Client: One loop of my target carries a proline, just after an arginine and a tyrosine. How does my minibinder meet it?

The target, an acylneuraminate cytidylyltransferase family protein from the Bacteroidota/Chlorobiota group: MKNLTIIPARCGSKRIPGKNIKFLGSKPLLAYSIEYALNHPDLAGQIMVSTDCDRIAEVASRYPVSIHRRPAALAGDDTPTADVLKHILDNTDLSPEFVTLLQPTNPFRPENLWQEAFTALQTSGKKSLFTVTPIVKKLGKIRDHRFVPFNYRFGQRSQDMEPLYYENGMLYISHASMIREAKIMDDQSLAFIINHIFASVDIDTEEDWLYAEFILKKFNL

The starting binder: MSALEQIEALTADFQRKVRGLIRAFLQALRDGKGNPEALFEWLARIIPENWEKYVRDVREVLARA

Here is the predicted structure of the unmutated complex.
Amino acid sequence: MKNLTIIPARCGSKRIPGKNIKFLGSKPLLAYSIEYALNHPDLAGQIMVSTDCDRIAEVASRYPVSIHRRPAALAGDDTPTADVLKHILDNTDLSPEFVTLLQPTNPFRPENLWQEAFTALQTSGKKSLFTVTPIVKKLGKIRDHRFVPFNYRFGQRSQDMEPLYYENGMLYISHASMIREAKIMDDQSLAFIINHIFASVDIDTEEDWLYAEFILKKFNL
Amino acid sequence: MSALEQIEALTADFQRKVRGLIRAFLQALRDGKGNPEALFEWLARIIPENWEKYVRDVREVLARA
Repeated sequence: MKNLTIIPARCGSKRIPGKNIKFLGSKPLLAYSIEYALNHPDLAGQIMVSTDCDRIAEVASRYPVSIHRRPAALAGDDTPTADVLKHILDNTDLSPEFVTLLQPTNPFRPENLWQEAFTALQTSGKKSLFTVTPIVKKLGKIRDHRFVPFNYRFGQRSQDMEPLYYENGMLYISHASMIREAKIMDDQSLAFIINHIFASVDIDTEEDWLYAEFILKKFNL
Repeated sequence: MSALEQIEALTADFQRKVRGLIRAFLQALRDGKGNPEALFEWLARIIPENWEKYVRDVREVLARA
């Protein structure tokens, strides 16, 4: 079975300049996803860092991974990740069966996550998988200056609420046919449930960075 | 599963990871990818990290036995 692991890392970051190459502990943020893939040799297949810039390419060259230089048109803040993945497949000699997306902004992943998720995907017969985490919050919308409950009724006990989940960004596995149509997931995808503290780390703001440093220290990562 | 069986599984996993890491390093050298000294410095860091994790995991199994 052939897998292509893609780690997208662009230079532009508004809230944390140089985020992907900024050191989180002893190594750049990007390195956490690279080394996660390298530590899973039976799953990762070919590992590719996709970037628009020389500085990130230089950092990636310190690891035994391939580098894809994406055109500027695919490096914007609003460029869908699926378009980047499709471009890579359209321009590679590799013929992977699956594409795995590892986002640098989710640096911490449980060691067994990838194997367990891939086994579940294969057993399901579905073409793609993404990871989700349970959330227990009383949620609502503001309409006409009033709070309108979304997932509960006023006074309802939390244990009686319908379970909800959020897409945590830790892992995406897609059959190559979906990626060629610029789709990472759809309504038939397997939502793989994982409830792990690492899922709470998704780095966008300086506060997220401080939290990532706390998790790094607490778990000796 | 017994403590011995758990340790055997941890050992096999560690061996598989180390072989994969070294293979990735050697393949990068064959392909002319990257800076050889930087690749070796990476390997020299990542192998001990995997060893330390393996040691911790085995100790945890033994502590539970």

Consultant: That proline is the target's P64, and both binder helices rest against it. They also reach the target's helix bearing E35, L38 and N39, and form salt bridges with its D42 and E111. All structures and binding outcomes here are computed by a model, not measured.

Client: What happens with G to F at position 34? This binder loop glycine only grazes the target's S61.

Consultant: The change is predicted to destabilize the complex severely, and no reliable binding pose emerges. The turn may need glycine's flexibility, or lack room for a ring.

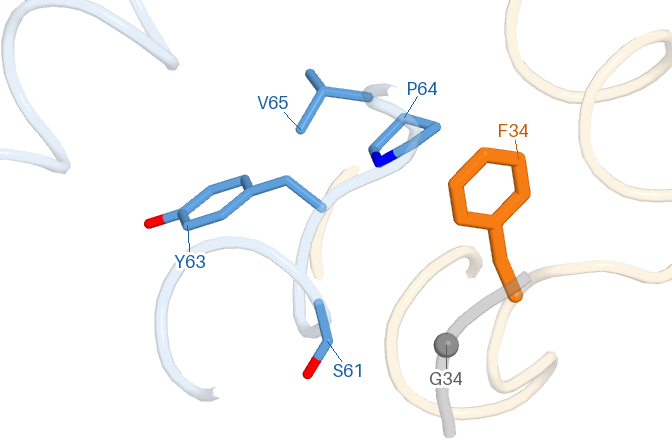
G to F at position 34 near the target's S61, Y63 and P64, with the old side chain gray, the new one orange and target residues blue. Here and below, any dashes link polar atoms that lie close in one sampled model; only those that persist from model to model count as bonds in the text.

Client: And K to Y at position 17 with L to Y at position 21? In helix 1, the lysine pairs with the target's E111 and the leucine touches its L38.

Consultant: This design is far inferior by the score and cannot be placed with confidence. Losing the salt bridge or adding two bulky rings could be responsible.

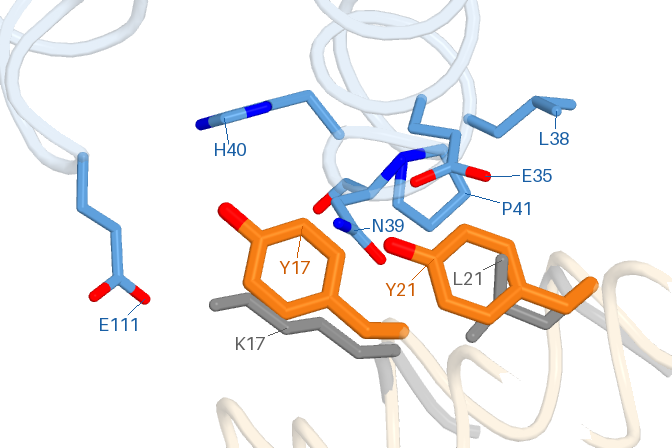
K to Y at position 17 and L to Y at position 21, overlaid on the parent's pose near the target's L38, N39 and E111.

Client: In helix 2, R45 forms a salt bridge with the target's E35, near its K27, and I46 leans on that glutamate. What about R to M at position 45 with I to Y at position 46?

Consultant: Together they are predicted to impair binding greatly, leaving the pose uncertain. Lost charge pairing and crowding are both plausible causes.

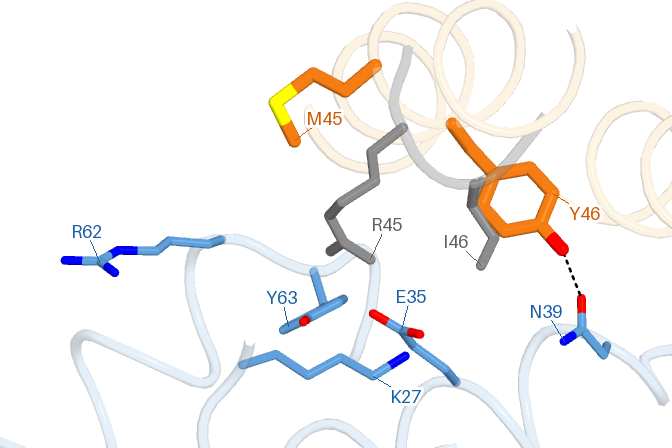
R to M at position 45 and I to Y at position 46 near the target's K27 and E35.

Client: Take A to I at position 24, which contacts the target's P64, with I to P at position 46, against its E35.

Consultant: The pair is predicted to destabilize the complex badly, with no dependable pose. Proline may disrupt helix 2, though isoleucine could also be too large beside the target's P64.

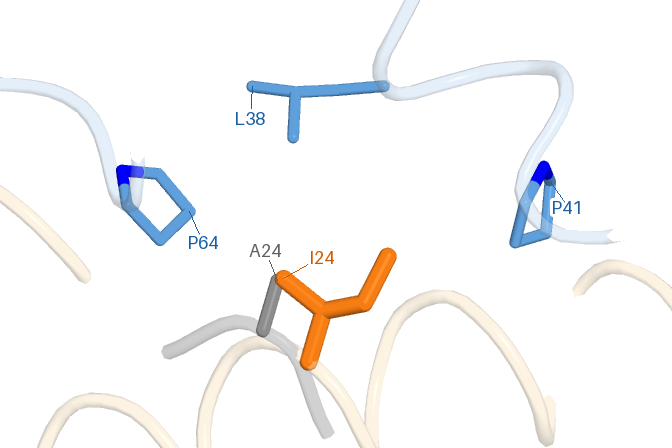
A to I at position 24 near the target's L38, P41 and P64.

Client: How does L to Q at position 39 fare? That helix 2 leucine lies against the target's Y63 and P64.

Consultant: It is predicted to improve binding, and this design becomes the parent. Glutamine keeps those contacts, adds the target's R62, and hydrogen-bonds to the backbone of its S61 and Y63. The binder's N35 also gains a backbone hydrogen bond with that serine. The amide probably satisfies exposed backbone groups that leucine cannot.

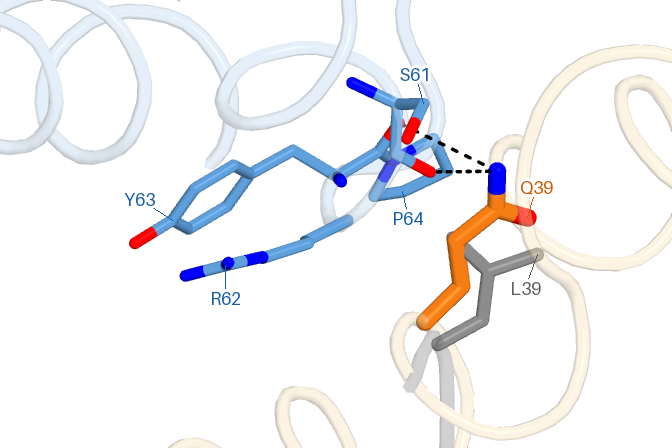
L to Q at position 39 beside the target's S61, R62, Y63 and P64.

Client: What about L to F at position 21, where leucine meets the target's L38?

Consultant: The design is about level with the parent by the score and is not kept. The ring touches the target's L38 and N39, apparently for little net gain.

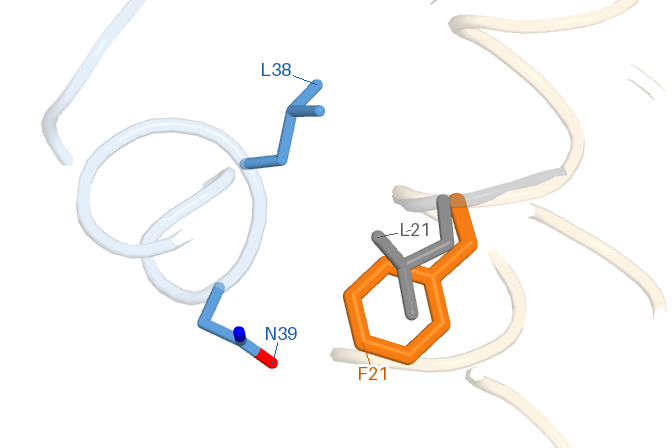
L to F at position 21 beside the target's L38 and N39.

Client: And L to I at position 21, at that same contact?

Consultant: Predicted binding is essentially unchanged, so leucine stays. Isoleucine only brushes the target's L38 and N39, suggesting that tight packing here matters little.

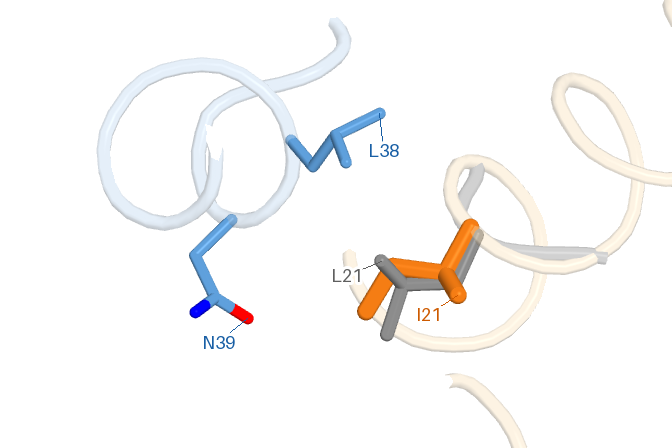
L to I at position 21 beside the target's L38 and N39.

Client: Consider A to F at position 28 with Q to Y at position 39. The alanine touches the target's P64, and the glutamine bonds to that loop's backbone.

Consultant: This combination is inferior by the score. Phenylalanine covers the target's R62, Y63 and P64, and tyrosine contacts its L38 and P64. However, the glutamine's hydrogen bonds vanish, and the binder's L21 and A24 lose their packing. Either ring might be displacing the binder.

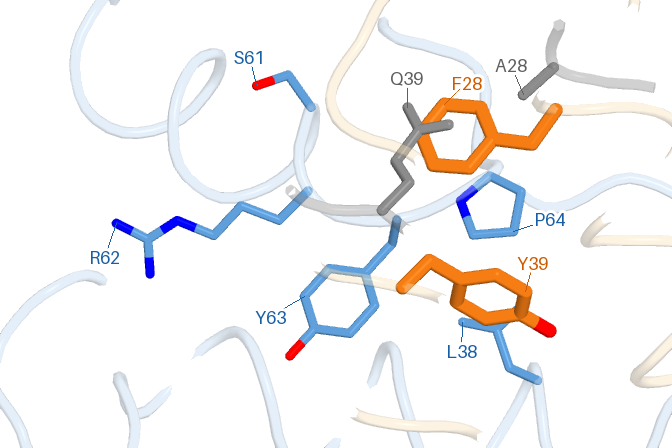
A to F at position 28 and Q to Y at position 39 around the target's L38, R62, Y63 and P64.

Client: What of K to H at position 17 alone, at the salt bridge with the target's E111?

Consultant: It is predicted to impair binding sharply. Histidine hydrogen-bonds to the target's N39 and touches its P41, but the salt bridge goes, as does the bond from the binder's N50 to that asparagine. A short, mostly neutral ring seems a poor substitute for lysine's reach and charge.

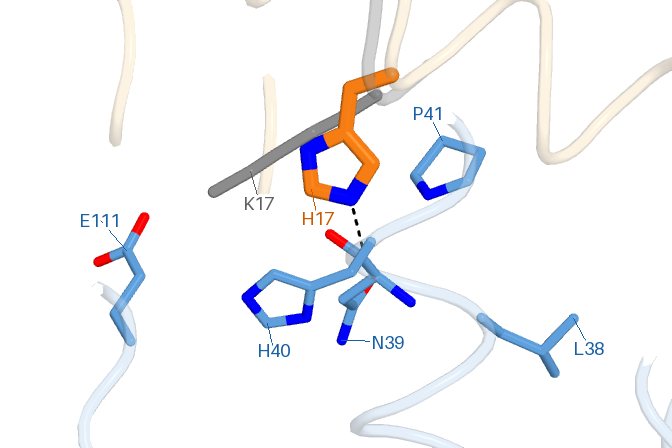
K to H at position 17 near the target's N39, P41 and E111.

Client: How about L to V at position 21, again facing the target's L38?

Consultant: The score barely distinguishes it from the parent, which stays. Valine keeps the contact, so hydrophobic size seems to matter little here.

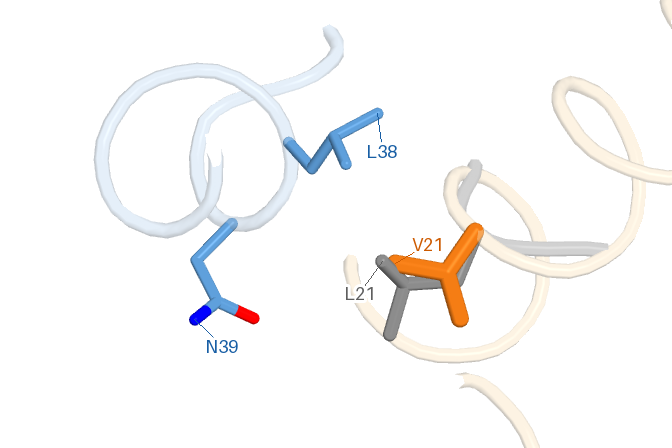
L to V at position 21 beside the target's L38 and N39.

Client: And Q to E at position 39, where the amide bonds to the backbone of the target's S61 and Y63?

Consultant: That is predicted to destabilize the complex drastically, and no trustworthy pose remains. Glutamate has a similar shape but cannot donate hydrogen bonds, and would probably bury a charge against backbone carbonyls.

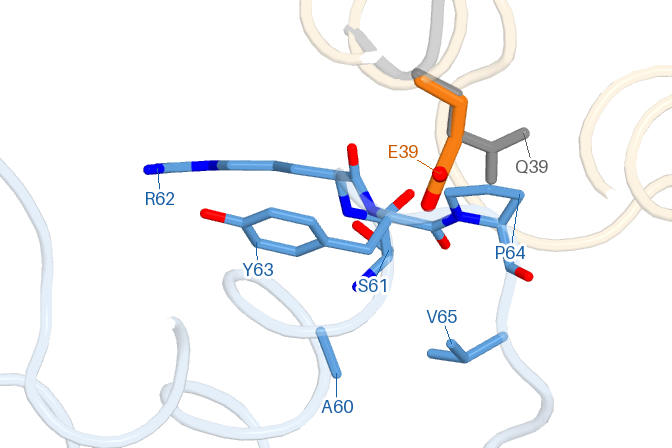
Q to E at position 39, overlaid on the parent's pose beside the target's S61, R62, Y63 and P64.

Client: The binder's W42, in helix 2, spans the target's L38, Y63, P64 and E35, hydrogen-bonding to the last. What does W to H at position 42 do?

Consultant: It is predicted to impair binding. Histidine loses the hydrogen bond and the proline contact while keeping the others. The smaller ring likely underfills this largely hydrophobic patch.

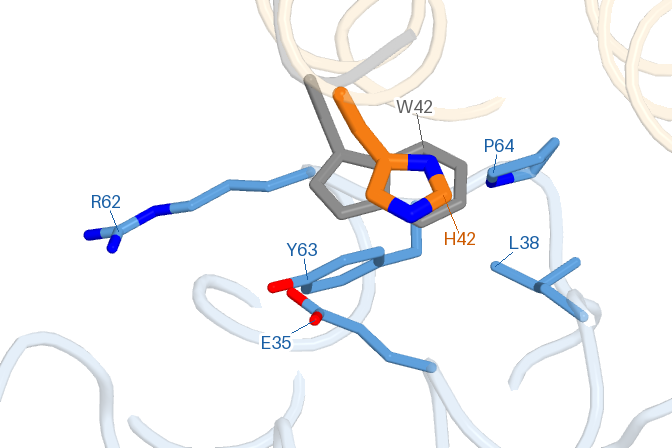
W to H at position 42 among the target's E35, L38, Y63 and P64.

Client: What about G to F at position 20 with A to W at position 38? The helix 1 glycine skims the target's P41, and the helix 2 alanine touches its R62.

Consultant: By the score, this is far inferior. Phenylalanine meets the target's L38 and P41, and tryptophan stays on its R62. But the binder's K17 loses its salt bridge and N50 its hydrogen bond, perhaps because added bulk shifts the helices.

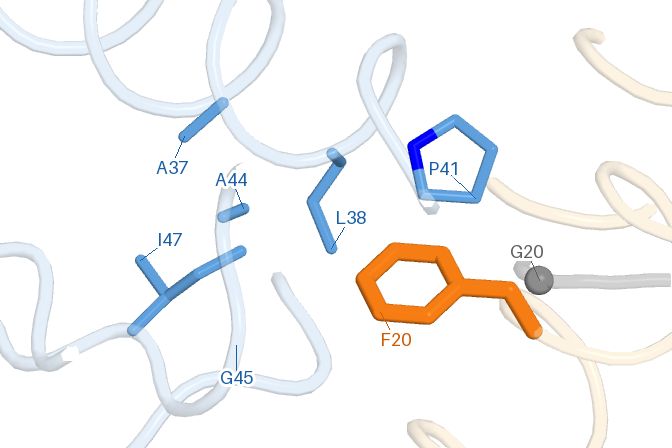
G to F at position 20 near the target's L38 and P41.

Client: Take D to N at position 13 with D to E at position 31, both in helix 1. The first sits near the target's E111, and the second has no lasting target contact.

Consultant: The pair is predicted to stabilize the complex, making this the parent. The binder's N13 hydrogen-bonds to the target's E111, while its E31 still makes no consistent contact. Relief of charge repulsion is a plausible reason, although neither change is assessed alone.

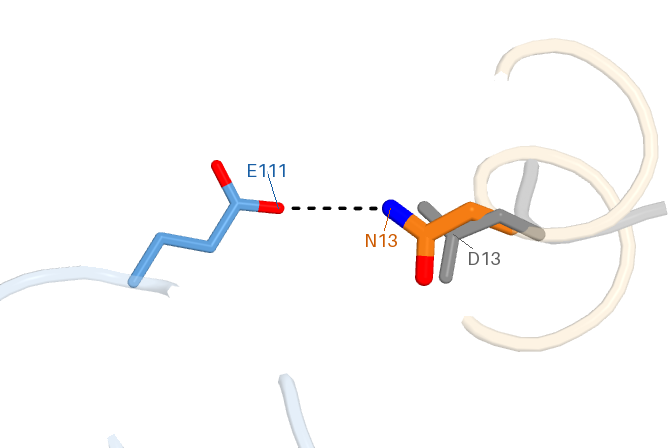
D to N at position 13 beside the target's E111.

Client: And G to I at position 20, with its faint contact to the target's P41?

Consultant: Here the design is much inferior by the score. Isoleucine presses on that proline, but the binder's K17, A28 and K33 lose their respective contacts with the target's E111, P64 and S66. As with phenylalanine, a bulky side chain may wedge helix 1 out of place.

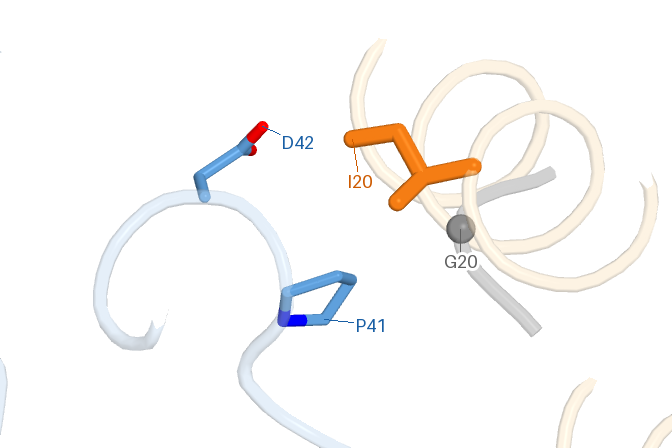
G to I at position 20 near the target's P41 and D42.

Client: What does L to N at position 21 do to the spot facing the target's L38?

Consultant: It is predicted to improve binding and is carried forward. Asparagine trades that packing for a hydrogen bond to the target's N39. The binder's R45 regains a salt bridge with the target's E35, while W42 loses its hydrogen bond there. Since phenylalanine, isoleucine and valine make little difference, the polar pairing probably supplies the gain.

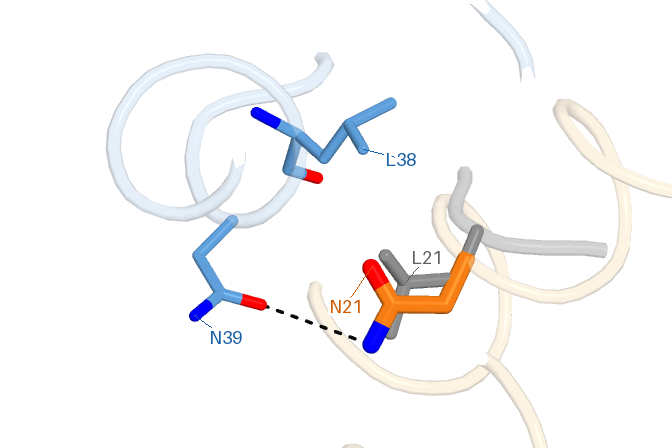
L to N at position 21 beside the target's L38 and N39.

Client: And K to R at position 17 with N to D at position 21? The lysine pairs with the target's E111 and touches its N39, to which the asparagine bonds.

Consultant: These changes are predicted to impair binding heavily. Arginine keeps the salt bridge and bonds to the backbone of the target's N39, but aspartate scarcely reaches that residue. The binder's I46 and E49 also lose contacts. The missing amide or arginine's bulk could explain it.

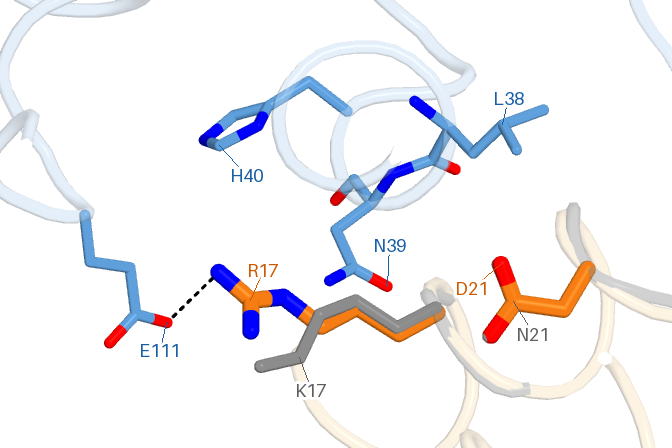
K to R at position 17 and N to D at position 21 near the target's L38, N39 and E111.

Client: Which design is best overall?

Consultant: The one combining L to Q at position 39, D to N at position 13, D to E at position 31 and L to N at position 21. It is far superior to the start by the score, with a confidently predicted interface.

Its sequence: MSALEQIEALTANFQRKVRGNIRAFLQALREGKGNPEAQFEWLARIIPENWEKYVRDVREVLARA

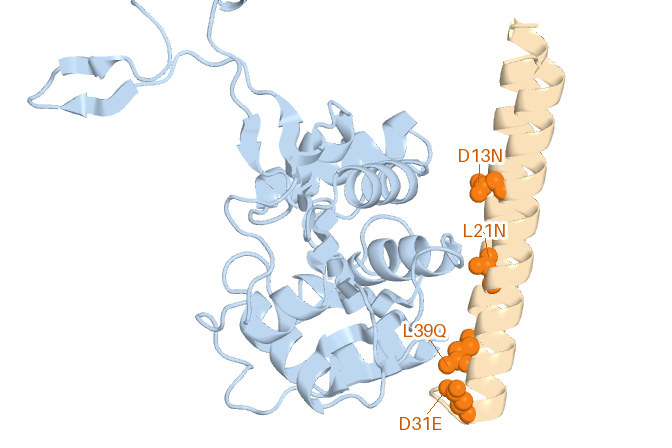
The final complex, with the target pale blue, the binder pale orange and side chains that differ from the start as orange spheres.

Client: So what does this target want from a binder?

Consultant: The predictions favor neutral amides at its polar spots: glutamine at binder position 39 for the loop backbone, asparagine at 21 for the target's N39 and, less certainly, asparagine at 13 for its E111. They favor a large aromatic, the binder's W42, over the target's L38, Y63 and P64, and lysine at 17 reaching its E111. The binder's R16, R45 and K53 supply further salt bridges, though none is probed alone.

The predictions argue against bulky replacements for the binder's G20 and G34, glutamate at 39, and histidine at 17 or 42. Evidence against enlarging its A24, A28 or A38, or putting proline in helix 2, comes only from paired changes.